Side-chain replacements in a minibinder against tetrahydromethanopterin hydro-lyase

The starting design was a helical minibinder of 64 residues, modeled with its first and third helices resting against the target, 5,6,7,8-tetrahydromethanopterin hydro-lyase.

Target sequence: MSILVGEALCGDGNEVAHIDLMIGDKSGPVGTAFANALARQSAGHINLLAVLTPNLAVKPSTVMITKVTIKGAGQAVQMFGPAQKGVAKAVADCVAEGTIPADQAEDLVIVCGVFIHWLAEDDAKIQQYNYEATKLSIERAMANNPSAAEMVEQKDTAKHPFEAADGPAEESAEESAEGDGD

Starting binder sequence: DLSEEERQIINLRLIDELLNLSKEVPVTHPRFIRLYRRVERGIGRKAARYILTGIIGMQRHRAQ

This is the structural model for those sequences.
């Protein structure tokens, strides 16, 4: 089984969710990554099993990992609480809706990268945005979306959040205004 | 005495220690209980319960 990759960013502000995930056979490369992530623990990185409630882990078995080194206890709590709830429900809904075929759910695993901003505060938004981003990421992974052809088609119109003009050009604009405004 | 940012860092360190300890001993072990109480004092009972619930689930998965 190949590695299926999905990505989605949902919401806004400090509660924005950005999910990167891999789906694949538990006996293949994603299964190895799943087992390693679940067994390992390093400072500032939270790895946890996604559950709907104690004793009810989702299928496909899903390990949540932090995408970046976290800085504070609040982020850890947000991983174990609202983010887990959103991710677990999204996986369950994807199986129930047929996005993940139910007959494959027992044989697949998910490694789910979760981003929690250091300043995030609204737990309900964290839950909802992580639910939405996880659901969309799974849909994209299962559909191979975007395709390579679609990516090539959009490469010149897509807007990356980095804008080179955001920095240096601001100073130039001010200098021009001073010279003319008198 | 401690800034909010300093408390966040210290409590995260305690949580990291608790997660590491949870790989060696069950949640009923005196060392775990003692460390858990320190975490609970730092982040509150509700937040500590989220973490405890996650640890229990992971320990059950490892036992399989």

The first helix reached the target loops around Gly44 and Lys71 and the helix beginning at target Ala73. The third helix covered a largely hydrophobic surface that included target Leu38, Leu48, Leu49, Val77 and Phe80. All structures here were computed, so every effect on binding is a prediction, not a measurement. Each variant was made from and compared with the best design so far, called the template.

The first variant was D16E/K23F/H61F. Binder Asp16 and Lys23 had hydrogen-bonded to the target backbone at Gly44 and Ala39, respectively, while His61 lay against target Leu38 and Leu49. Set against the starting design, the variant showed superior predicted binding and became the template. Glu16 kept the bond and added target Ala43, Phe23 lay along target Ala39 to Gln41, and Phe61 extended to target Phe34. Binder Arg62 also gained a bond to the backbone of target Leu38. Broader nonpolar contact probably helped, though no single replacement could be credited.

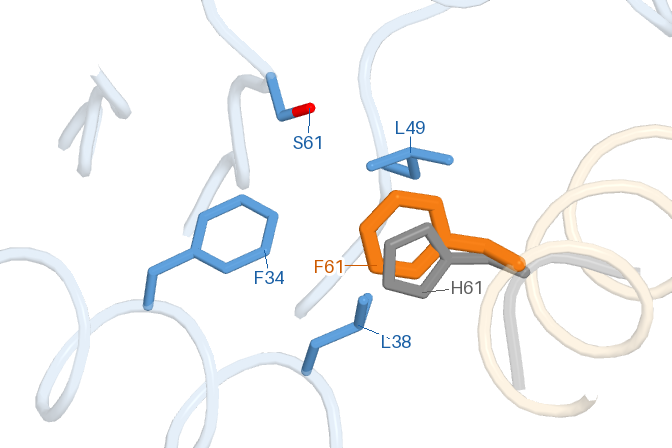
H61F is shown with the old side chain in gray, the new one in orange, and target Phe34, Leu38, Leu49 and Ser61 in blue. In every panel, a dashed line is a polar contact in that particular model; the text goes by what most predictions agree on, which may be fewer bonds.

G54K/R60Q replaced binder Gly54, which grazed target Phe80, and Arg60, which hydrogen-bonded to target Asn55. The pair seemed to hurt predicted binding severely. No reliable bound arrangement emerged, so contacts could not explain the loss, though a long, charged lysine may have fitted poorly beside the hydrophobic surface.

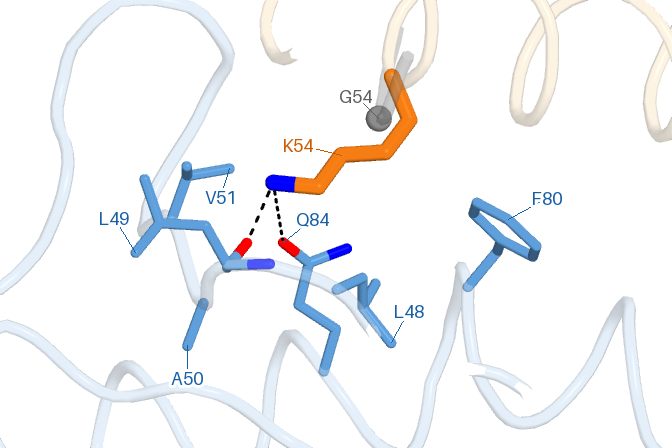
G54K is shown with target Leu48, Leu49 and Phe80.

In Q8T/T53M, the outgoing Gln8 had bonded to the backbone of target Ala73 and Gly74 and touched target Trp118, while Thr53 rested on target Pro54. Introducing these replacements gave looser computed binding. Thr8 held on to target Ala73 and met Gly72 but lost Gly74 and Trp118, whereas Met53 kept the proline contact. Threonine was perhaps too short to stand in for glutamine.

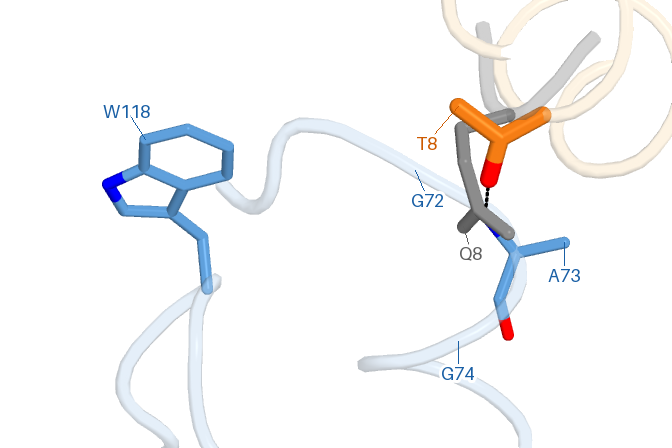
Q8T is shown with target Gly72, Ala73, Gly74 and Trp118.

L12M/Y50V/I51L changed binder Leu12, which lay along target Ile70 to Gly72, Tyr50, which covered target Val77, Phe80 and Gly81, and Ile51, which also met Phe80. Against the template, its modeled binding was inferior. Met12 and Leu51 reached more of the target, but Val50 retained only Phe80, and binder Leu19 and Met58 lost contact with target Gln41 and Phe80, respectively. Those losses may have outweighed the gains.

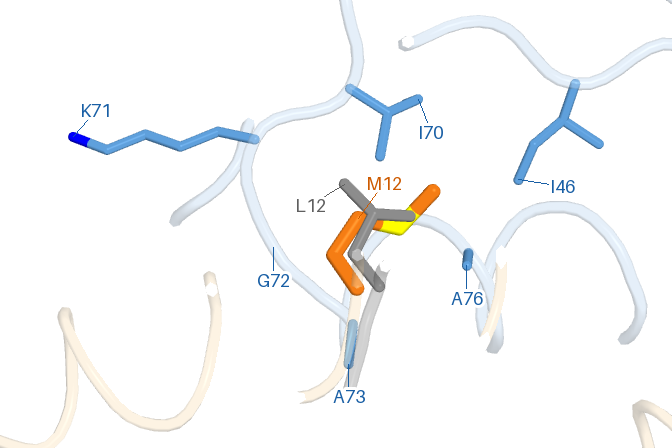
L12M is shown with target Ile46, Ile70, Ala73 and Ala76.

N11W/A47M/F61V altered binder Asn11, at the fringe of target Ala73, Ala47, which sat on target Val77, and Phe61, which nestled among target Phe34, Leu38 and Leu49. The combination appeared very damaging to predicted binding. The binder could not be placed with confidence, so crowding at positions 11 and 47 and a gap at 61 remained only possible causes.

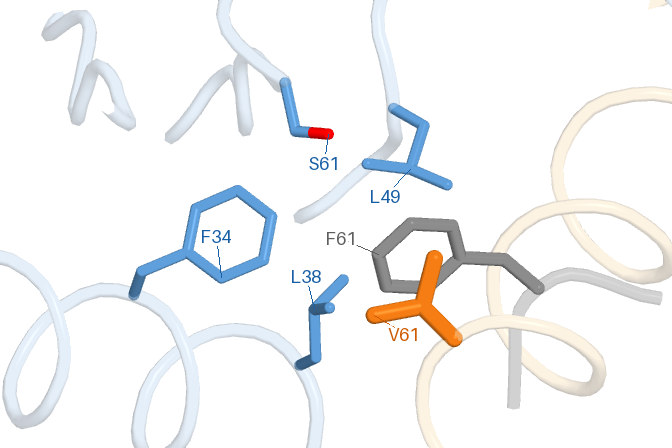
F61V is shown with target Phe34, Leu38 and Leu49.

T53W/F61D replaced the same phenylalanine along with Thr53, the neighbor of target Pro54. With these changes, computed binding became much looser. Trp53 still touched the proline, but Asp61 kept only target Leu49, and binder Arg62 lost its backbone bond. A carboxylate is costly to bury, and it probably suited this oily patch far less than an aromatic ring did.

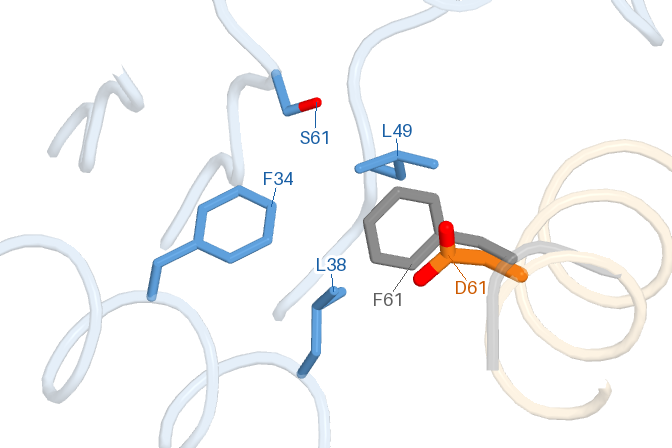
F61D is shown with target Phe34, Leu38 and Leu49.

Next came I9K/G57A/M58Q. Binder Ile9 and Gly57 had only brushed target Lys71 and Leu49, respectively, while Met58 pressed against target Leu38, Leu48 and Phe80. Predicted binding proved superior to the template's, and all three replacements were carried forward. Lys9 stayed peripheral, Ala57 reached target Val51, and Gln58 kept target Leu48 while bonding to the backbone of target Leu49. Either the added methyl group or the new bond could have helped. Even a hydrophobic strand can offer polar partners through its backbone.

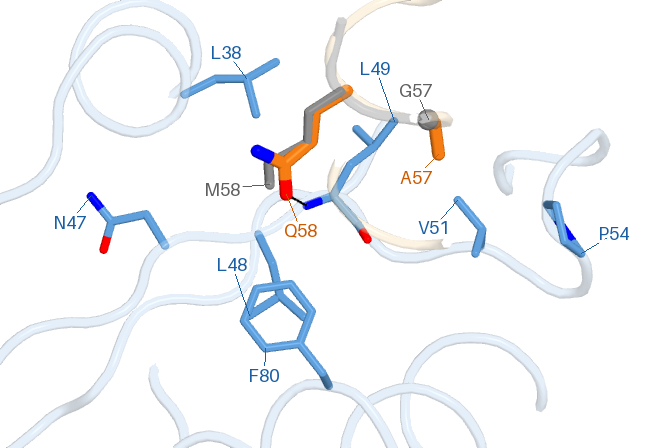
M58Q and G57A are shown with target Leu38, Leu48, Leu49 and Val51.

L19V/G54Y shortened binder Leu19, which touched target Gln41 and Phe80, and enlarged Gly54, near that same ring. It seemed to harm modeled binding greatly. Tyr54 met target Leu48 and Phe80, but Val19 lost Phe80 and binder Gln58 lost its backbone bond. The bulky tyrosine may have made its contacts at the expense of its neighbors.

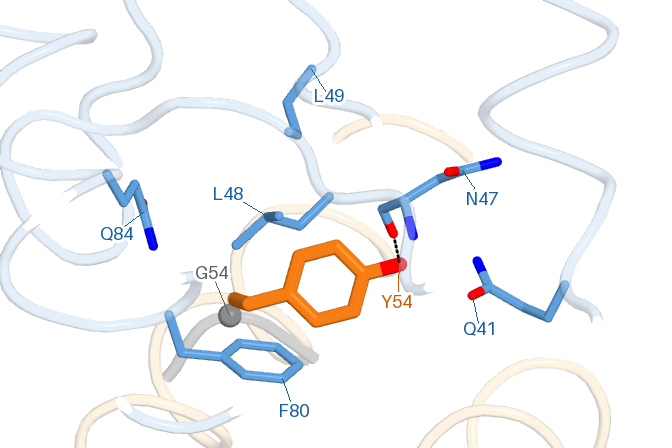
G54Y is shown with target Leu48, Leu49 and Phe80.

N11G/R62Q replaced binder Asn11, which scarcely met target Ala73, and Arg62, which bonded to the backbone of target Leu38. The result was looser predicted binding. Gln62 preserved that bond, but binder Gln58 lost its own, and Arg60 lay less closely against target Asn55. Glycine may also have destabilized the first helix, an effect that contacts would not reveal.

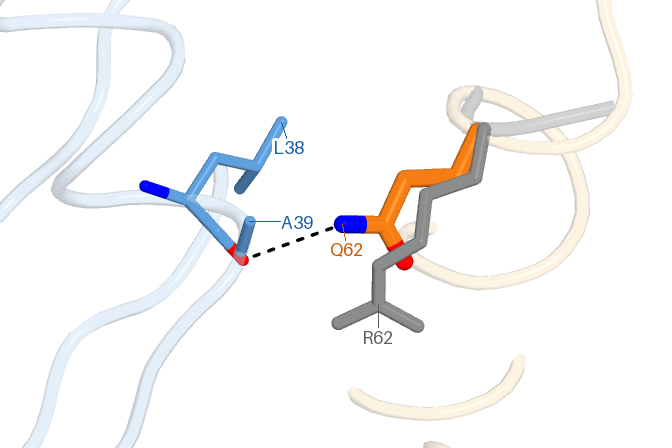
R62Q is shown with target Leu38 and Ala39.

Q58T/R60T exchanged two hydrogen-bonding binder residues, Gln58, partnered with target Leu49, and Arg60, partnered with target Asn55. Beside the template, its computed binding was far inferior. Thr58 only skimmed the target, and Thr60 made no lasting contact. Threonine is polar too, but it apparently lacked the reach.

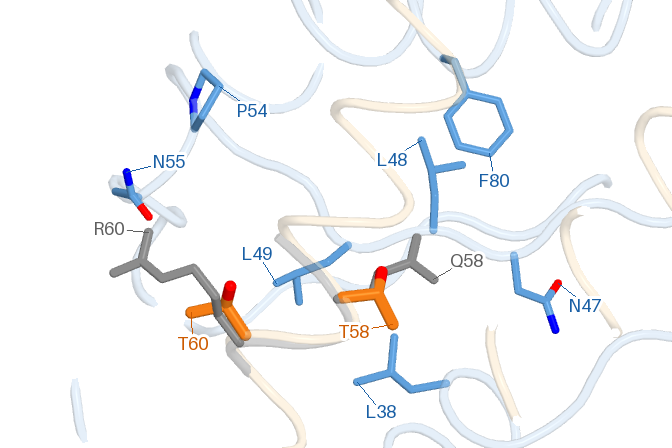
Q58T and R60T are shown with target Leu48, Leu49 and Asn55.

In L12H/E16L/A57G, the outgoing Leu12 had lined target Ile70 to Gly72, Glu16 had engaged target Ala43 and Gly44, and Ala57 had touched target Val51. These replacements looked highly unfavorable for predicted binding. Modeling gave no dependable complex, which left the cause open, although losing nonpolar packing on both helices was a plausible contributor.

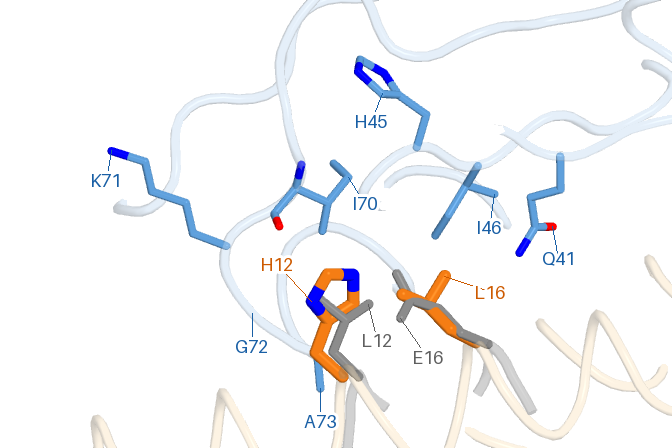
L12H and E16L are shown with target Ile46, Ile70, Lys71 and Gly72.

L19Q/I43L/A47G changed binder Leu19, against target Gln41 and Phe80, Ile43, on the second helix at the edge of target Ala73 and Val77, and Ala47, against Val77. Introducing them loosened modeled binding sharply. Gln19 bonded to target Gln41 and Leu43 reached target Val77, but Gly47 nearly lost contact. The binder also shifted, shedding contacts at Ile15, Phe23 and Gln58. The new bond apparently could not make up for the disturbed fit.

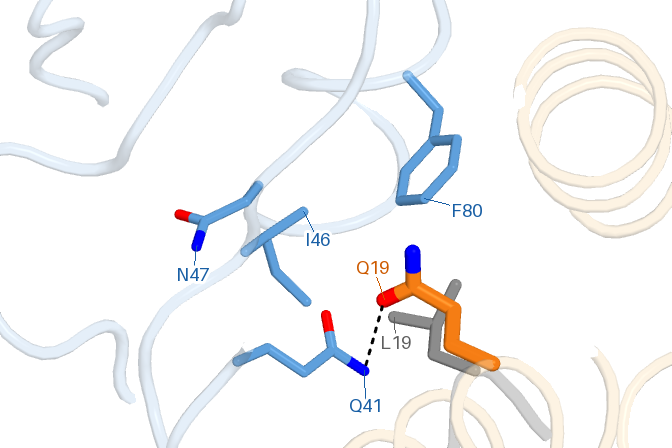
L19Q is shown with target Gln41, Ile46, Asn47 and Phe80.

Y50D/G54N replaced binder Tyr50, spread over target Val77, Phe80 and Gly81, and Gly54, one helical turn away and barely within reach of Phe80. Its predicted binding was superior to the template's, and it became the new template. Asp50 touched only target Phe80, while Asn54 settled against target Leu48 and Phe80 and bonded to the Leu49 backbone. Binder Gln58 gave up that bond and its contact with target Leu48. Asparagine seemed to take over this role, perhaps from a better position.

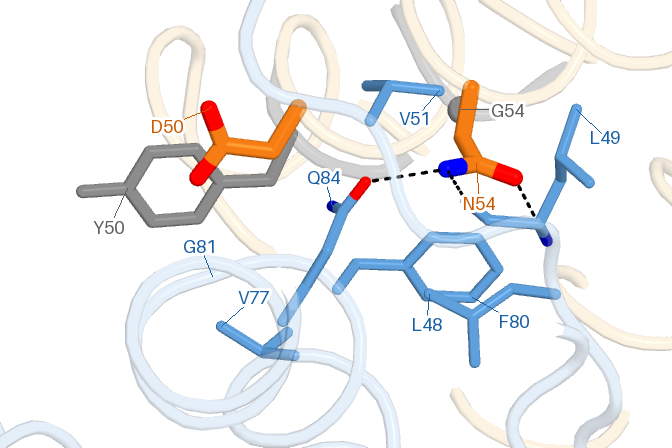
G54N and Y50D are shown with target Leu48, Leu49, Val77 and Phe80.

E16P/D50K altered binder Glu16, bonded to target Gly44, and Asp50, resting on target Phe80. It appeared to hurt computed binding badly. Pro16 found new contacts at target Gln41, Ser42 and Ile46, but Lys50 hardly touched the target, and binder Gln8 lost its bonds to target Ala73 and Gly74. Proline, which lacks a backbone amide hydrogen, probably distorted the first helix.

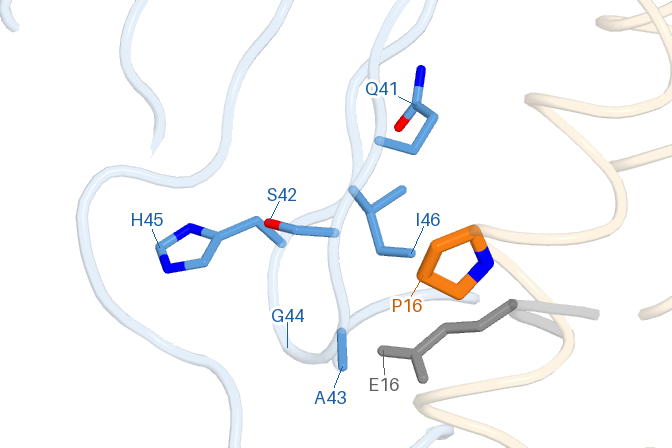
E16P is shown with target Gln41 through Ile46.

N11S/N54G changed binder Asn11, marginal to target Ala73, and Asn54, which engaged target Leu48, Leu49 and Phe80. With both in place, predicted binding was looser. Ser11 remained marginal and Gly54 lost the asparagine's interactions, although binder Gln58 recovered its bond to target Leu49. Since little changed at position 11, this suggested that Asn54 had been contributing.

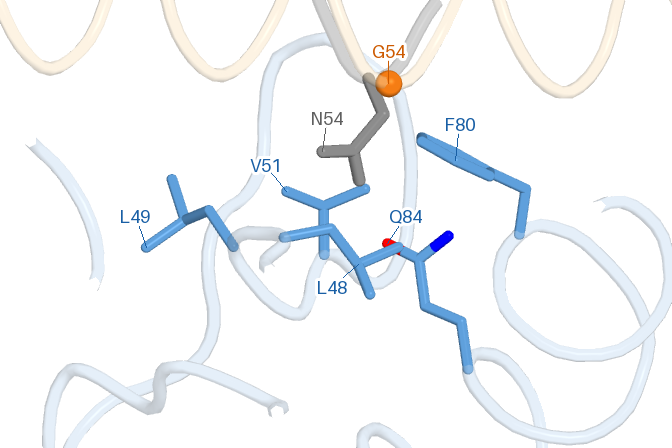
N54G is shown with target Leu48, Leu49 and Phe80.

In E5D/E16R/D50G, the outgoing Glu5 had grazed target Trp118, Glu16 had engaged target Ala43 and Gly44, and Asp50 had met target Phe80. Compared with the template, modeled binding was inferior. Arg16 bonded to the backbone of target Ser42 and His45, but Asp5 and Gly50 had no persistent partners. Lost packing and a more flexible third helix may have been responsible.

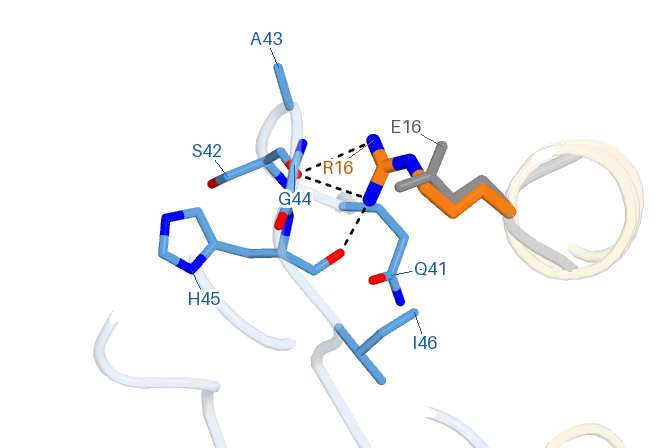
E16R is shown with target Ser42, Ala43, Gly44 and His45.

E16S/N54E replaced binder Glu16 and Asn54, which bonded to the target backbone at Gly44 and Leu49, respectively. The pair seemed to weaken predicted binding. Ser16 fell out of contact, while Glu54 kept the packing and a bond to target Leu49. The cost may have come from the lost loop contact or from placing a charge among hydrophobic residues.

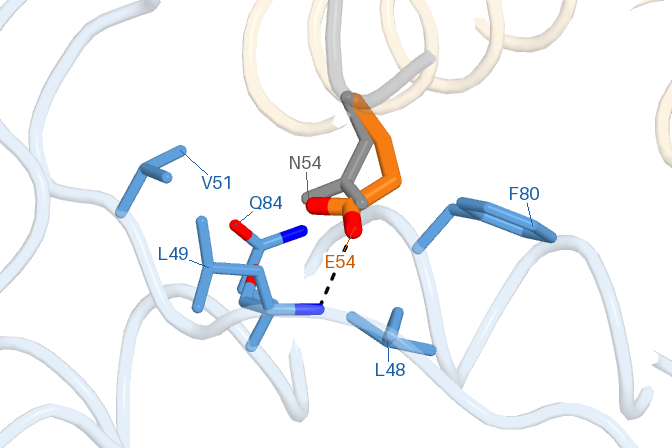
N54E is shown with target Leu48, Leu49, Val51 and Phe80.

Q8E/E16I/Q58M changed binder Gln8, bonded to target Ala73 and Gly74, Glu16, bonded to target Gly44, and Gln58, now resting on target Leu38. Introducing them left computed binding about steady, and the template was retained. Glu8 preserved the glutamine's bonds, Ile16 only brushed target Ile46, and Met58 added target Leu48. The bond to Gly44 thus appeared dispensable, or else was offset by other gains.

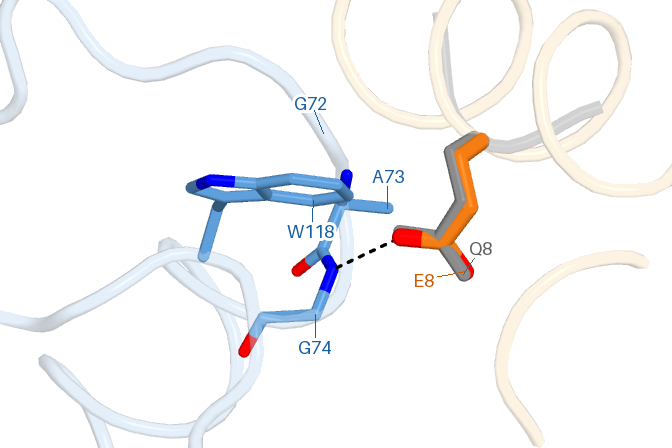
Q8E is shown with target Gly72, Ala73, Gly74 and Trp118.

The best design overall was the template established by Y50D/G54N. It carried I9K/D16E/K23F/Y50D/G54N/G57A/M58Q/H61F, had a confidently modeled interface, and was predicted to bind far better than the start.

Final binder sequence: DLSEEERQKINLRLIEELLNLSFEVPVTHPRFIRLYRRVERGIGRKAARDILTNIIAQQRFRAQ

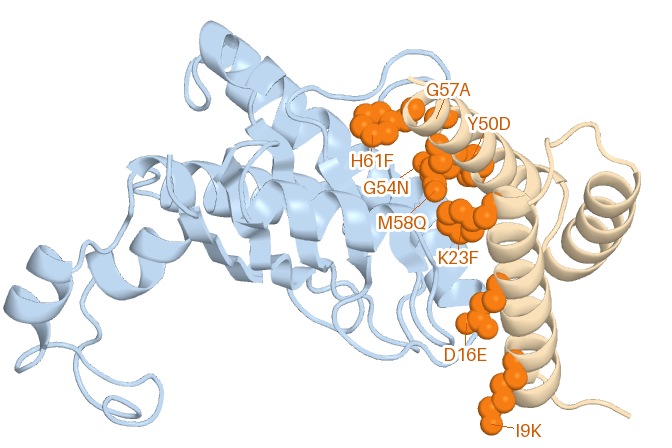
The whole final complex is shown with the target in pale blue, the binder in pale orange, and the side chains that differ from the start as orange spheres.

Because replacements always came in groups, the preferences of individual positions remained inferences. On the binder's first helix, the predictions favored glutamine or glutamate at 8 to reach the backbone of target Ala73 and Gly74, leucines at 12 and 19 for packing, and phenylalanine at 23 along target Ala39 to Gln41. Glutamate suited position 16, though isoleucine was tolerated in one combination.

On the third helix, they favored phenylalanine at 61 against target Phe34, Leu38 and Leu49, and a compact, neutral asparagine at 54 to touch target Phe80 while bonding to the Leu49 backbone. Alanines at 47 and 57, aspartate at 50 alongside Asn54, isoleucine at 51, glutamine or methionine at 58, and arginine at 60 supported this face. The predictions disfavored variants with bulky or charged residues at 54, small or charged ones at 61, shortened side chains at 8, 19, 58 or 60, or proline or glycine introduced into the contacting helices.